Designing a minibinder against a Bacillales NUDIX protein

A tyrosine on one of the target's helices offers its broad aromatic ring to an approaching binder. The target is a NUDIX domain-containing protein from Bacillales, possibly a single domain of it, and the binder is a 77-residue minibinder. Every structure and binding outcome described here is a computer prediction, and none has been measured.

Target sequence: MNKTIYVDWGGHNIKLTWLPSFFITDSQKVTSVHGYCFHEGKILLSYIKDRGYNFPGGHVEKGETPEQAFIREALEEGYVTGEICYLGAIEVSHEENPHFDPDGKYPVIGYQAFYRMDVTECRPFLREYEASTRIWVEPKEIPYVMDDHELALSVLKEALKKTDPLKSATVAKKSF

Starting binder sequence: NDLEEFLEVLEEDLEELKKIKEKYEEVLEEAKKKGIGNLSKEDKDKVIFYSQKLKLQVKIIIQDTEEFIKMIEYKKQ

Predicted starting complex, target first:
Amino acid sequence: MNKTIYVDWGGHNIKLTWLPSFFITDSQKVTSVHGYCFHEGKILLSYIKDRGYNFPGGHVEKGETPEQAFIREALEEGYVTGEICYLGAIEVSHEENPHFDPDGKYPVIGYQAFYRMDVTECRPFLREYEASTRIWVEPKEIPYVMDDHELALSVLKEALKKTDPLKSATVAKKSF
Amino acid sequence: NDLEEFLEVLEEDLEELKKIKEKYEEVLEEAKKKGIGNLSKEDKDKVIFYSQKLKLQVKIIIQDTEEFIKMIEYKKQ
Repeated sequence: MNKTIYVDWGGHNIKLTWLPSFFITDSQKVTSVHGYCFHEGKILLSYIKDRGYNFPGGHVEKGETPEQAFIREALEEGYVTGEICYLGAIEVSHEENPHFDPDGKYPVIGYQAFYRMDVTECRPFLREYEASTRIWVEPKEIPYVMDDHELALSVLKEALKKTDPLKSATVAKKSF
Repeated sequence: NDLEEFLEVLEEDLEELKKIKEKYEEVLEEAKKKGIGNLSKEDKDKVIFYSQKLKLQVKIIIQDTEEFIKMIEYKKQ
């Protein structure tokens, strides 16, 4: 059974469901993209004023696929590029939100798509966009940095399952 | 500008450190009253949790400072 929670976003009761590996048939319902950029066993967080440290992510822009949006956000917010894979989606349901605006920018049911990036290039952090700095944390450190909803741990668990076999060989080599 | 943005990041990092320190002091004071040999598993887990939060916050401050130094060094070229 997929995990479901309710969150209060601006006084609105929003239903969130984590759907690992869920195939989104209508990409226009993907409202935002987010992901875990791995480099040398650590995960990228970017600092944005008034939002704090968070994973790279943002809205899908007109003319972009979700994958293109995540690649762009990782470059803009983290100055990283690499190979991505899809993890799944958080379904965002307003079906039980009495204040939902059907003429607003969000669909009644939308998706936040999640990716893993295995970083191949880490560029100088030039601060050309919204993020003021970046940090690299171990996966186990995430719960101590971010006070996020409980689905976030489920998404992180899925990201960790995608570990590259070459990284596993490297870890075994270092163990002595 | 870059200096103003870094000072804002540092201020947020230090404010978070202050919050963590205050909570850590509360947890350590309660543990001290009970004595280390009398701590429950829940008590020990709480001490470890805030110890880890403090350690990580220091690591964040170090990394943010290092990124700023790298940016200054990059622009000097």

That tyrosine is Y144. The binder's second helix surrounds it with F49, Q52, K53 and L56, then runs across target strand residues T133 to W136 and on to a loop bearing P124 and L126. The binder's first helix lies near target Y47, K49 and Y53. Each design below alters the working design, meaning the best so far, and is compared with it.

Design 1. The binder with V9N is predicted to match the working design. Valine in the first helix rests against target Y47 and T133, whereas asparagine hydrogen-bonds to target S132. Elsewhere, the binder loses a salt bridge to target K49 and two hydrogen bonds to target Y53. The gains and losses may cancel, and V9 stays.

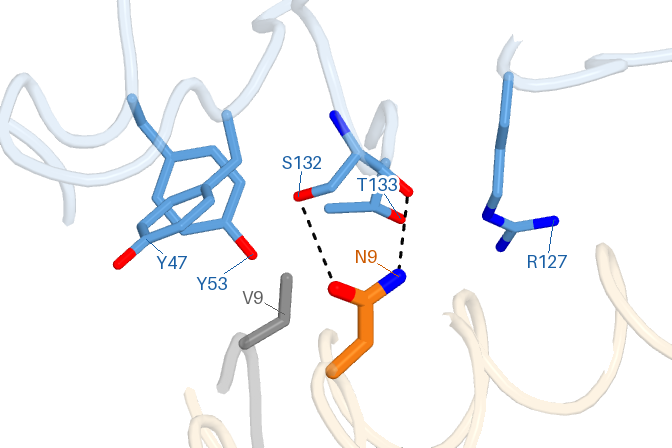
The V9N site with target Y47, S132 and T133, with the old side chain in gray, the new one in orange and target residues in blue. Only one of the repeated predictions is pictured each time, with dashes for its possible hydrogen bonds; the text goes by what most predictions agree on, which may be fewer bonds.

Design 2. The model suggests that F68V leaves affinity about where it was. Both the large ring and the smaller valine only graze target R127, so this second-helix position probably contributes little to the interface. F68 is retained.

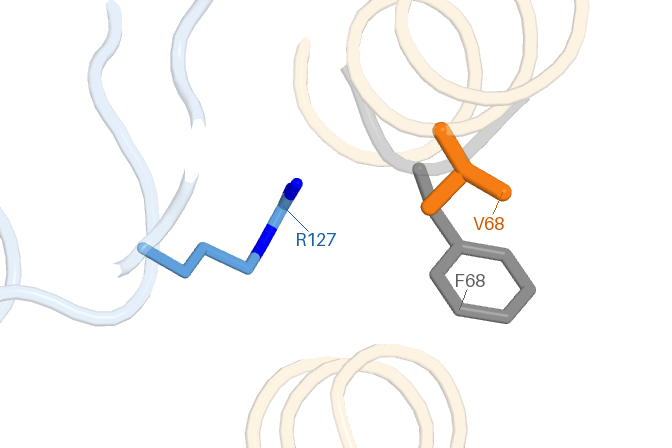
The F68V substitution beside target R127.

Design 3. For E67I, the prediction is that binding deteriorates. Glutamate in the second helix lies against target R134 and forms a salt bridge with it. Isoleucine has no charge to offer and only brushes that region. Some first-helix contacts also shift, but the missing charge pair is the likeliest cause, and E67 stays.

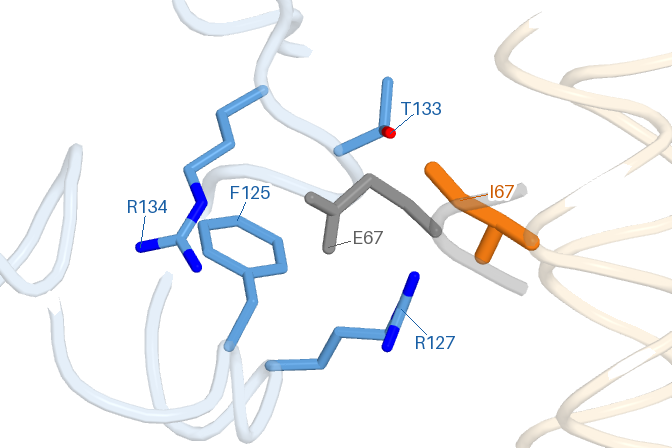
The E67I substitution with target R127, T133 and R134.

Design 4. Incorporating V9A, E12T and Q63V is expected to reduce affinity sharply. In the working design, V9 and E12 cover target Y47, while Q63 rests on target I135 and hydrogen-bonds to the backbone of W136. All three replacements are shorter, and valine cannot make that bond. The variant has no reliable modelled placement, so the loss cannot be traced to one substitution. None is kept.

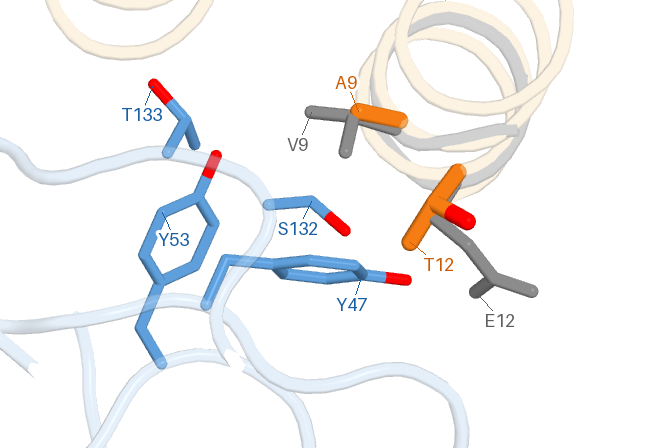
V9A and E12T laid onto the earlier design's pose, with target Y47, Y53 and T133.

Design 5. For the binder carrying V9R and E67T, predicted association is disfavored relative to the working design. Arginine reaches target Y47 and Y53 and hydrogen-bonds to the former, but threonine gives up the salt bridge to target R134 and finds no lasting partner. The resemblance to design 3 points toward position 67, although arginine may share the cost. Both are dropped.

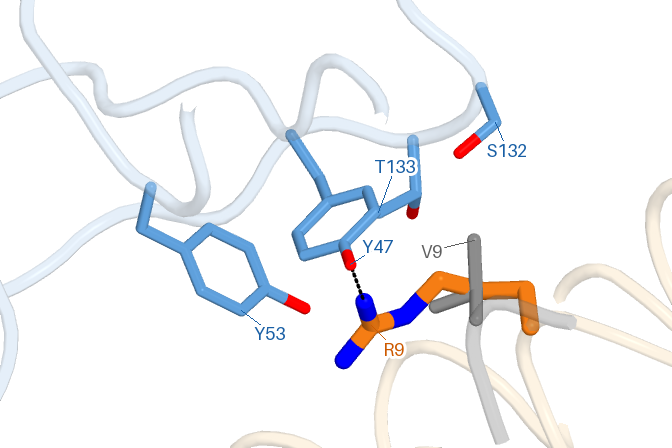
The V9R substitution with target Y47, Y53, S132 and T133.

Design 6. The binder with E12V, D13Y and L56K is predicted to underperform the working design by a wide margin. Beforehand, E12 touches target Y47, D13 hydrogen-bonds to target Y53, and L56 nestles among target E141, Y144 and V145. Putting a charge in that largely nonpolar niche could be costly, but with three changes and no dependable structure, this remains a hypothesis. The variant is discarded.

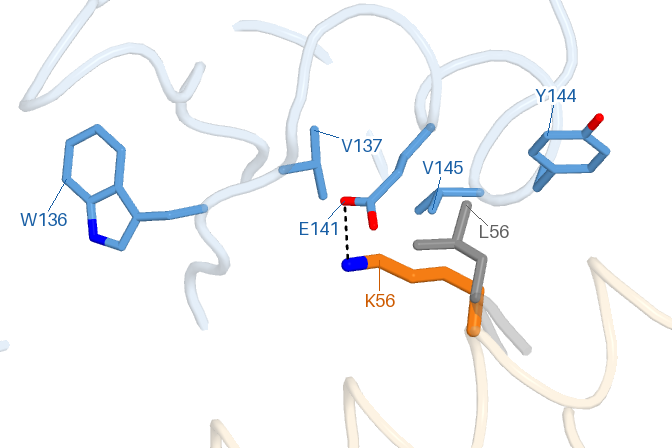
The L56K substitution with target V137, E141, Y144 and V145.

Design 7. The model suggests that E5D, E8P and D13L leave affinity roughly unchanged. Binder position 5 slips out of its faint contact, proline removes the salt bridge to target K49, and leucine cannot hydrogen-bond to target Y53. These first-helix polar contacts appear dispensable, though a new bond from E12 to target Y47 may compensate. The working design stands.

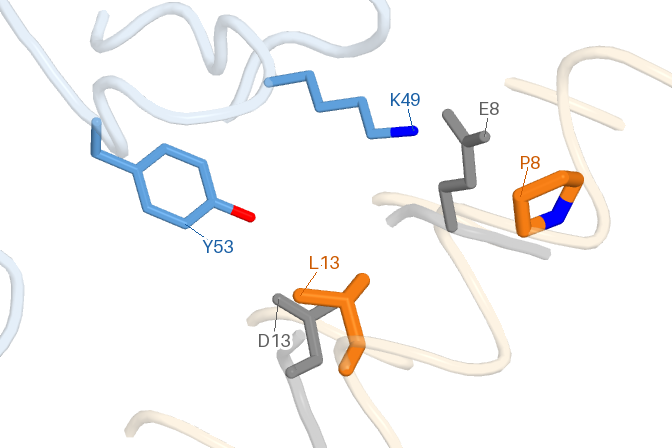
D13L and E8P with target K49 and Y53.

Design 8. With K53D, predicted binding deteriorates. Both residues touch target Y144, but lysine offers a long hydrocarbon stem and a positive tip, whereas aspartate brings a negative charge close to the ring on a short stalk. That poorer match may explain the result, since the contact itself survives. K53 stays.

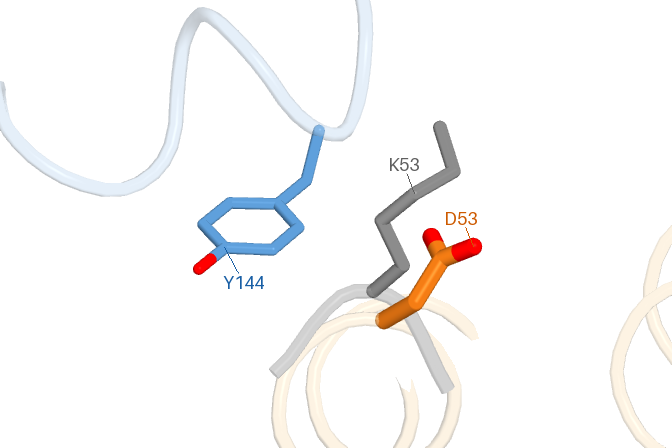
The K53D substitution beside target Y144.

Design 9. Incorporating L56I, K59Y and Q63Y is not expected to alter affinity appreciably. Isoleucine keeps all of leucine's partners, and Y63 still rests on target I135. The salt bridge from K59 to target E141 and the hydrogen bond from Q63 to the target backbone both disappear, suggesting that neither is essential while this nonpolar packing holds. The substitutions are not adopted.

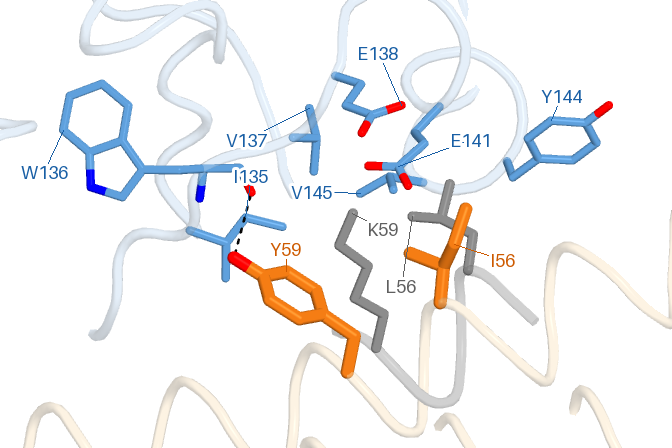
L56I and K59Y with target W136, E141, Y144 and V145.

Design 10. For the binder carrying K53W and L56K, predicted association is strongly disfavored. Both original residues press on target Y144, and the variant introduces a bulky ring and a charge there together. No trustworthy arrangement emerges. L56K is shared with design 6, which adds to the suspicion without isolating it, and the pair is rejected.

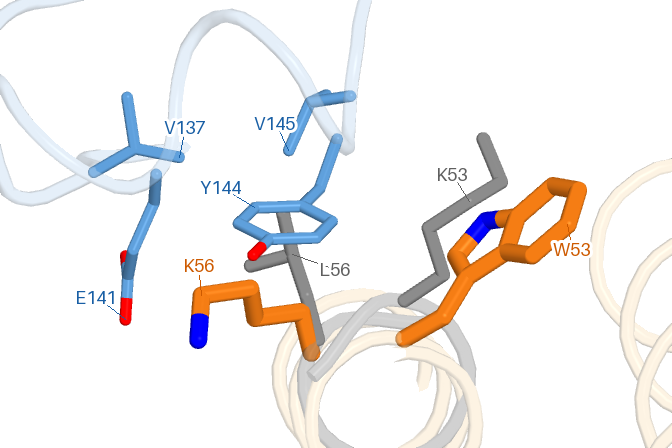
L56K and K53W with target E141, Y144 and V145.

Design 11. The binder with K70V is predicted to outbind the working design. Neither lysine nor valine at this second-helix position keeps a steady hold on the target, and the first helix actually loses contacts with target Y47 and Y53. The contacts therefore do not explain the gain. K70V enters the working design.

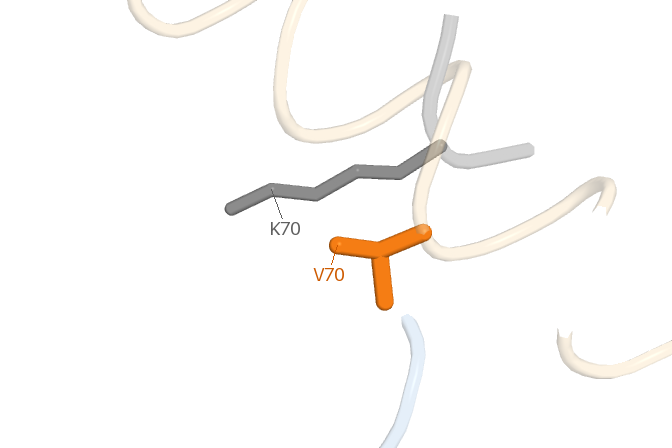
The K70V site, with no target residue close enough to be drawn.

Design 12. The model suggests that D13Q, D43E and E67D leave affinity near its previous level. Q13 turns a glancing contact with target Y53 into a hydrogen bond, while binder position 43 stays off the interface. D67 preserves the salt bridge to target R134 and touches target F125. Set beside designs 3 and 5, this suggests that charge matters more than length at position 67. The working design is unchanged.

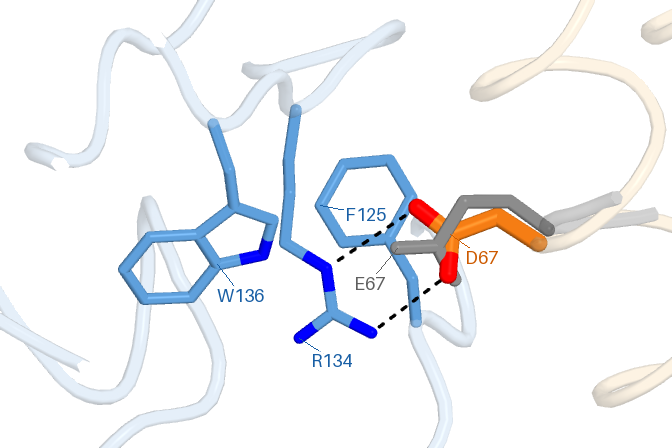
The E67D substitution with target F125, R134 and W136.

Design 13. For V9N with K53L, the forecast is that binding deteriorates. N9 again hydrogen-bonds to target S132, replacing valine's packing on S132 and T133. L53 still touches target Y144 but cannot make the hydrogen bond that K53 now donates to its backbone. Because V9N alone was neutral in the earlier background, K53L is the likelier cause. Neither is kept.

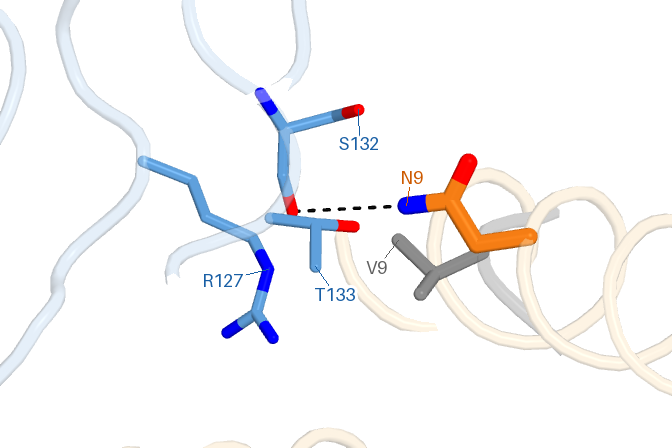
The V9N substitution with target R127, S132 and T133.

Design 14. Incorporating L56R, Q63V and E67S is expected to reduce affinity greatly. These second-helix substitutions put a charge in the niche by target V145, remove the side chain that bonds to target W136, and take away the acid paired with target R134. The model cannot place the variant with confidence. Any of the three could contribute, and all are dropped.

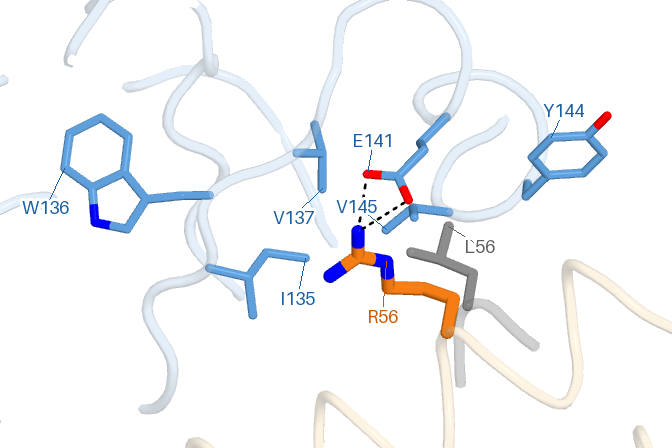
The L56R substitution with target V137, E141, Y144 and V145.

Design 15. For the binder carrying V9L and L56M, predicted association is favored over the working design. L9 keeps valine's contact with target T133, and M56 lies against target E141 and V145 but leaves Y144. Binder E12 gains bonds to target Y47 and K49, and M71 reaches target L126, although K53 loses its backbone hydrogen bond. Longer nonpolar side chains may seat the helices better, but their separate contributions are unknown. Both are carried forward.

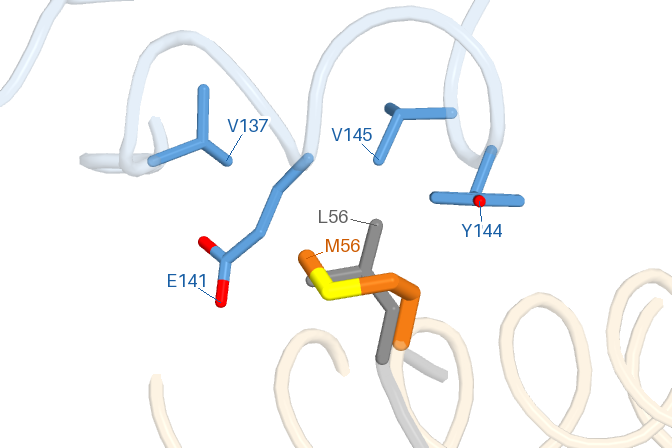
The L56M substitution with target V137, E141, Y144 and V145.

Design 16. The binder with K53Y and M56K is predicted to fall far short of the working design. Y53 of the binder still touches target Y144. K56 adds target V137 and Y144 to methionine's partners and even forms a salt bridge with E141, while binder E12 loses its bridge to target K49. Added contacts need not help: the cost of shielding lysine's charge from water may exceed their value, and replacing K53 may hurt too. The pair is discarded.

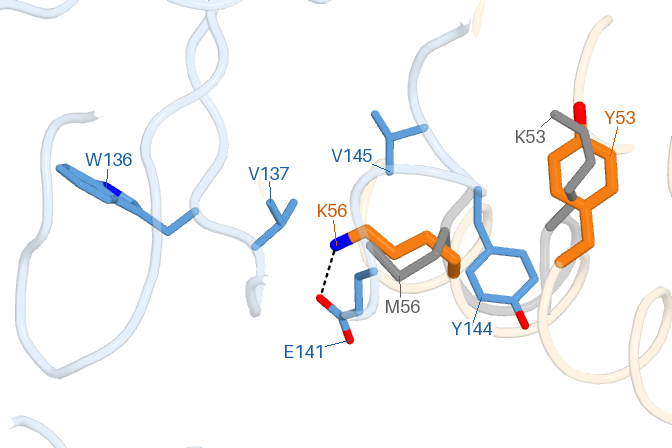
M56K and K53Y with target V137, E141, Y144 and V145.

Design 17. The model suggests that D13Q, Q52M and D64S leave affinity higher than before. Q13 lightly brushes target Y53 and T133, M52 replaces glutamine against target Y144, and S64 keeps aspartate's hydrogen bond to target T133. Binder M56 now also reaches target V137, and L9 reaches S132. A more nonpolar partner for the ring and one less charge against the strand are plausible benefits, though neither is tested alone. All three join the working design.

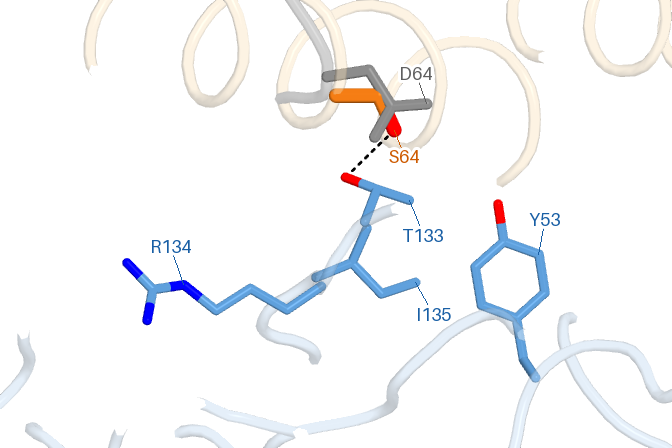
The D64S substitution with target Y53, T133, R134 and I135.

Design 18. With K59Y, predicted binding holds steady. Lysine's salt bridge to target E141 gives way to a tyrosine that leans on target W136 and hydrogen-bonds to its backbone. The exchange appears even, and K59 stays.

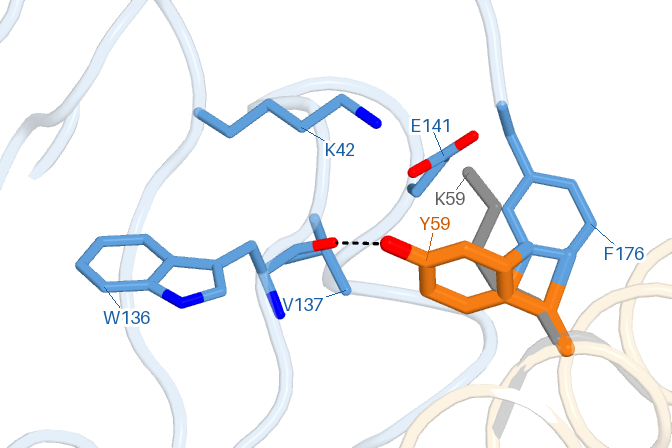
The K59Y substitution with target W136, V137 and E141.

The best binder overall is design 17, which carries V9L, D13Q, Q52M, L56M, D64S and K70V. Its modelled interface is confident, and it is predicted to bind far better than the starting design.

Final binder sequence: NDLEEFLELLEEQLEELKKIKEKYEEVLEEAKKKGIGNLSKEDKDKVIFYSMKLKMQVKIIIQSTEEFIVMIEYKKQ

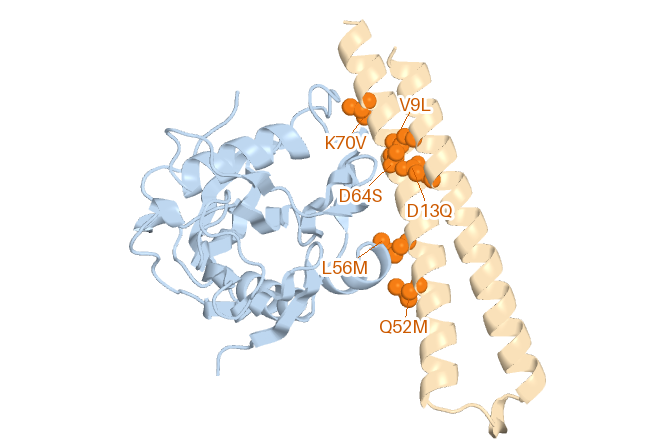
The whole final complex, with the target in pale blue, the binder in pale orange and side chains that differ from the start as orange spheres.

For this target, the predictions favor a second helix that lays nonpolar side chains over target I135, V137, Y144 and V145. Binder F49 and M52 cover Y144, I60 covers I135 and V145, and position 56 suits methionine, leucine or isoleucine. Lysine and arginine are best avoided at 56, since every design carrying either shows a large predicted loss, though always alongside other changes. Binder position 53 favors lysine over every replacement tried, and position 67 favors glutamate or aspartate opposite target R134.

The best design also has leucine at 9 and serine at 64 against target T133, with E12 bonding to target Y47 and K49. Valine is favored over lysine at binder position 70, for reasons the contacts do not reveal. At 63, glutamine or tyrosine can cover target I135, whereas valine appears only in designs with large predicted losses. Binder positions 5, 8, 13, 59 and 68 look more forgiving, so the predictions favor securing the nonpolar packing and the charge pair with target R134 before adding polar contacts at the edges.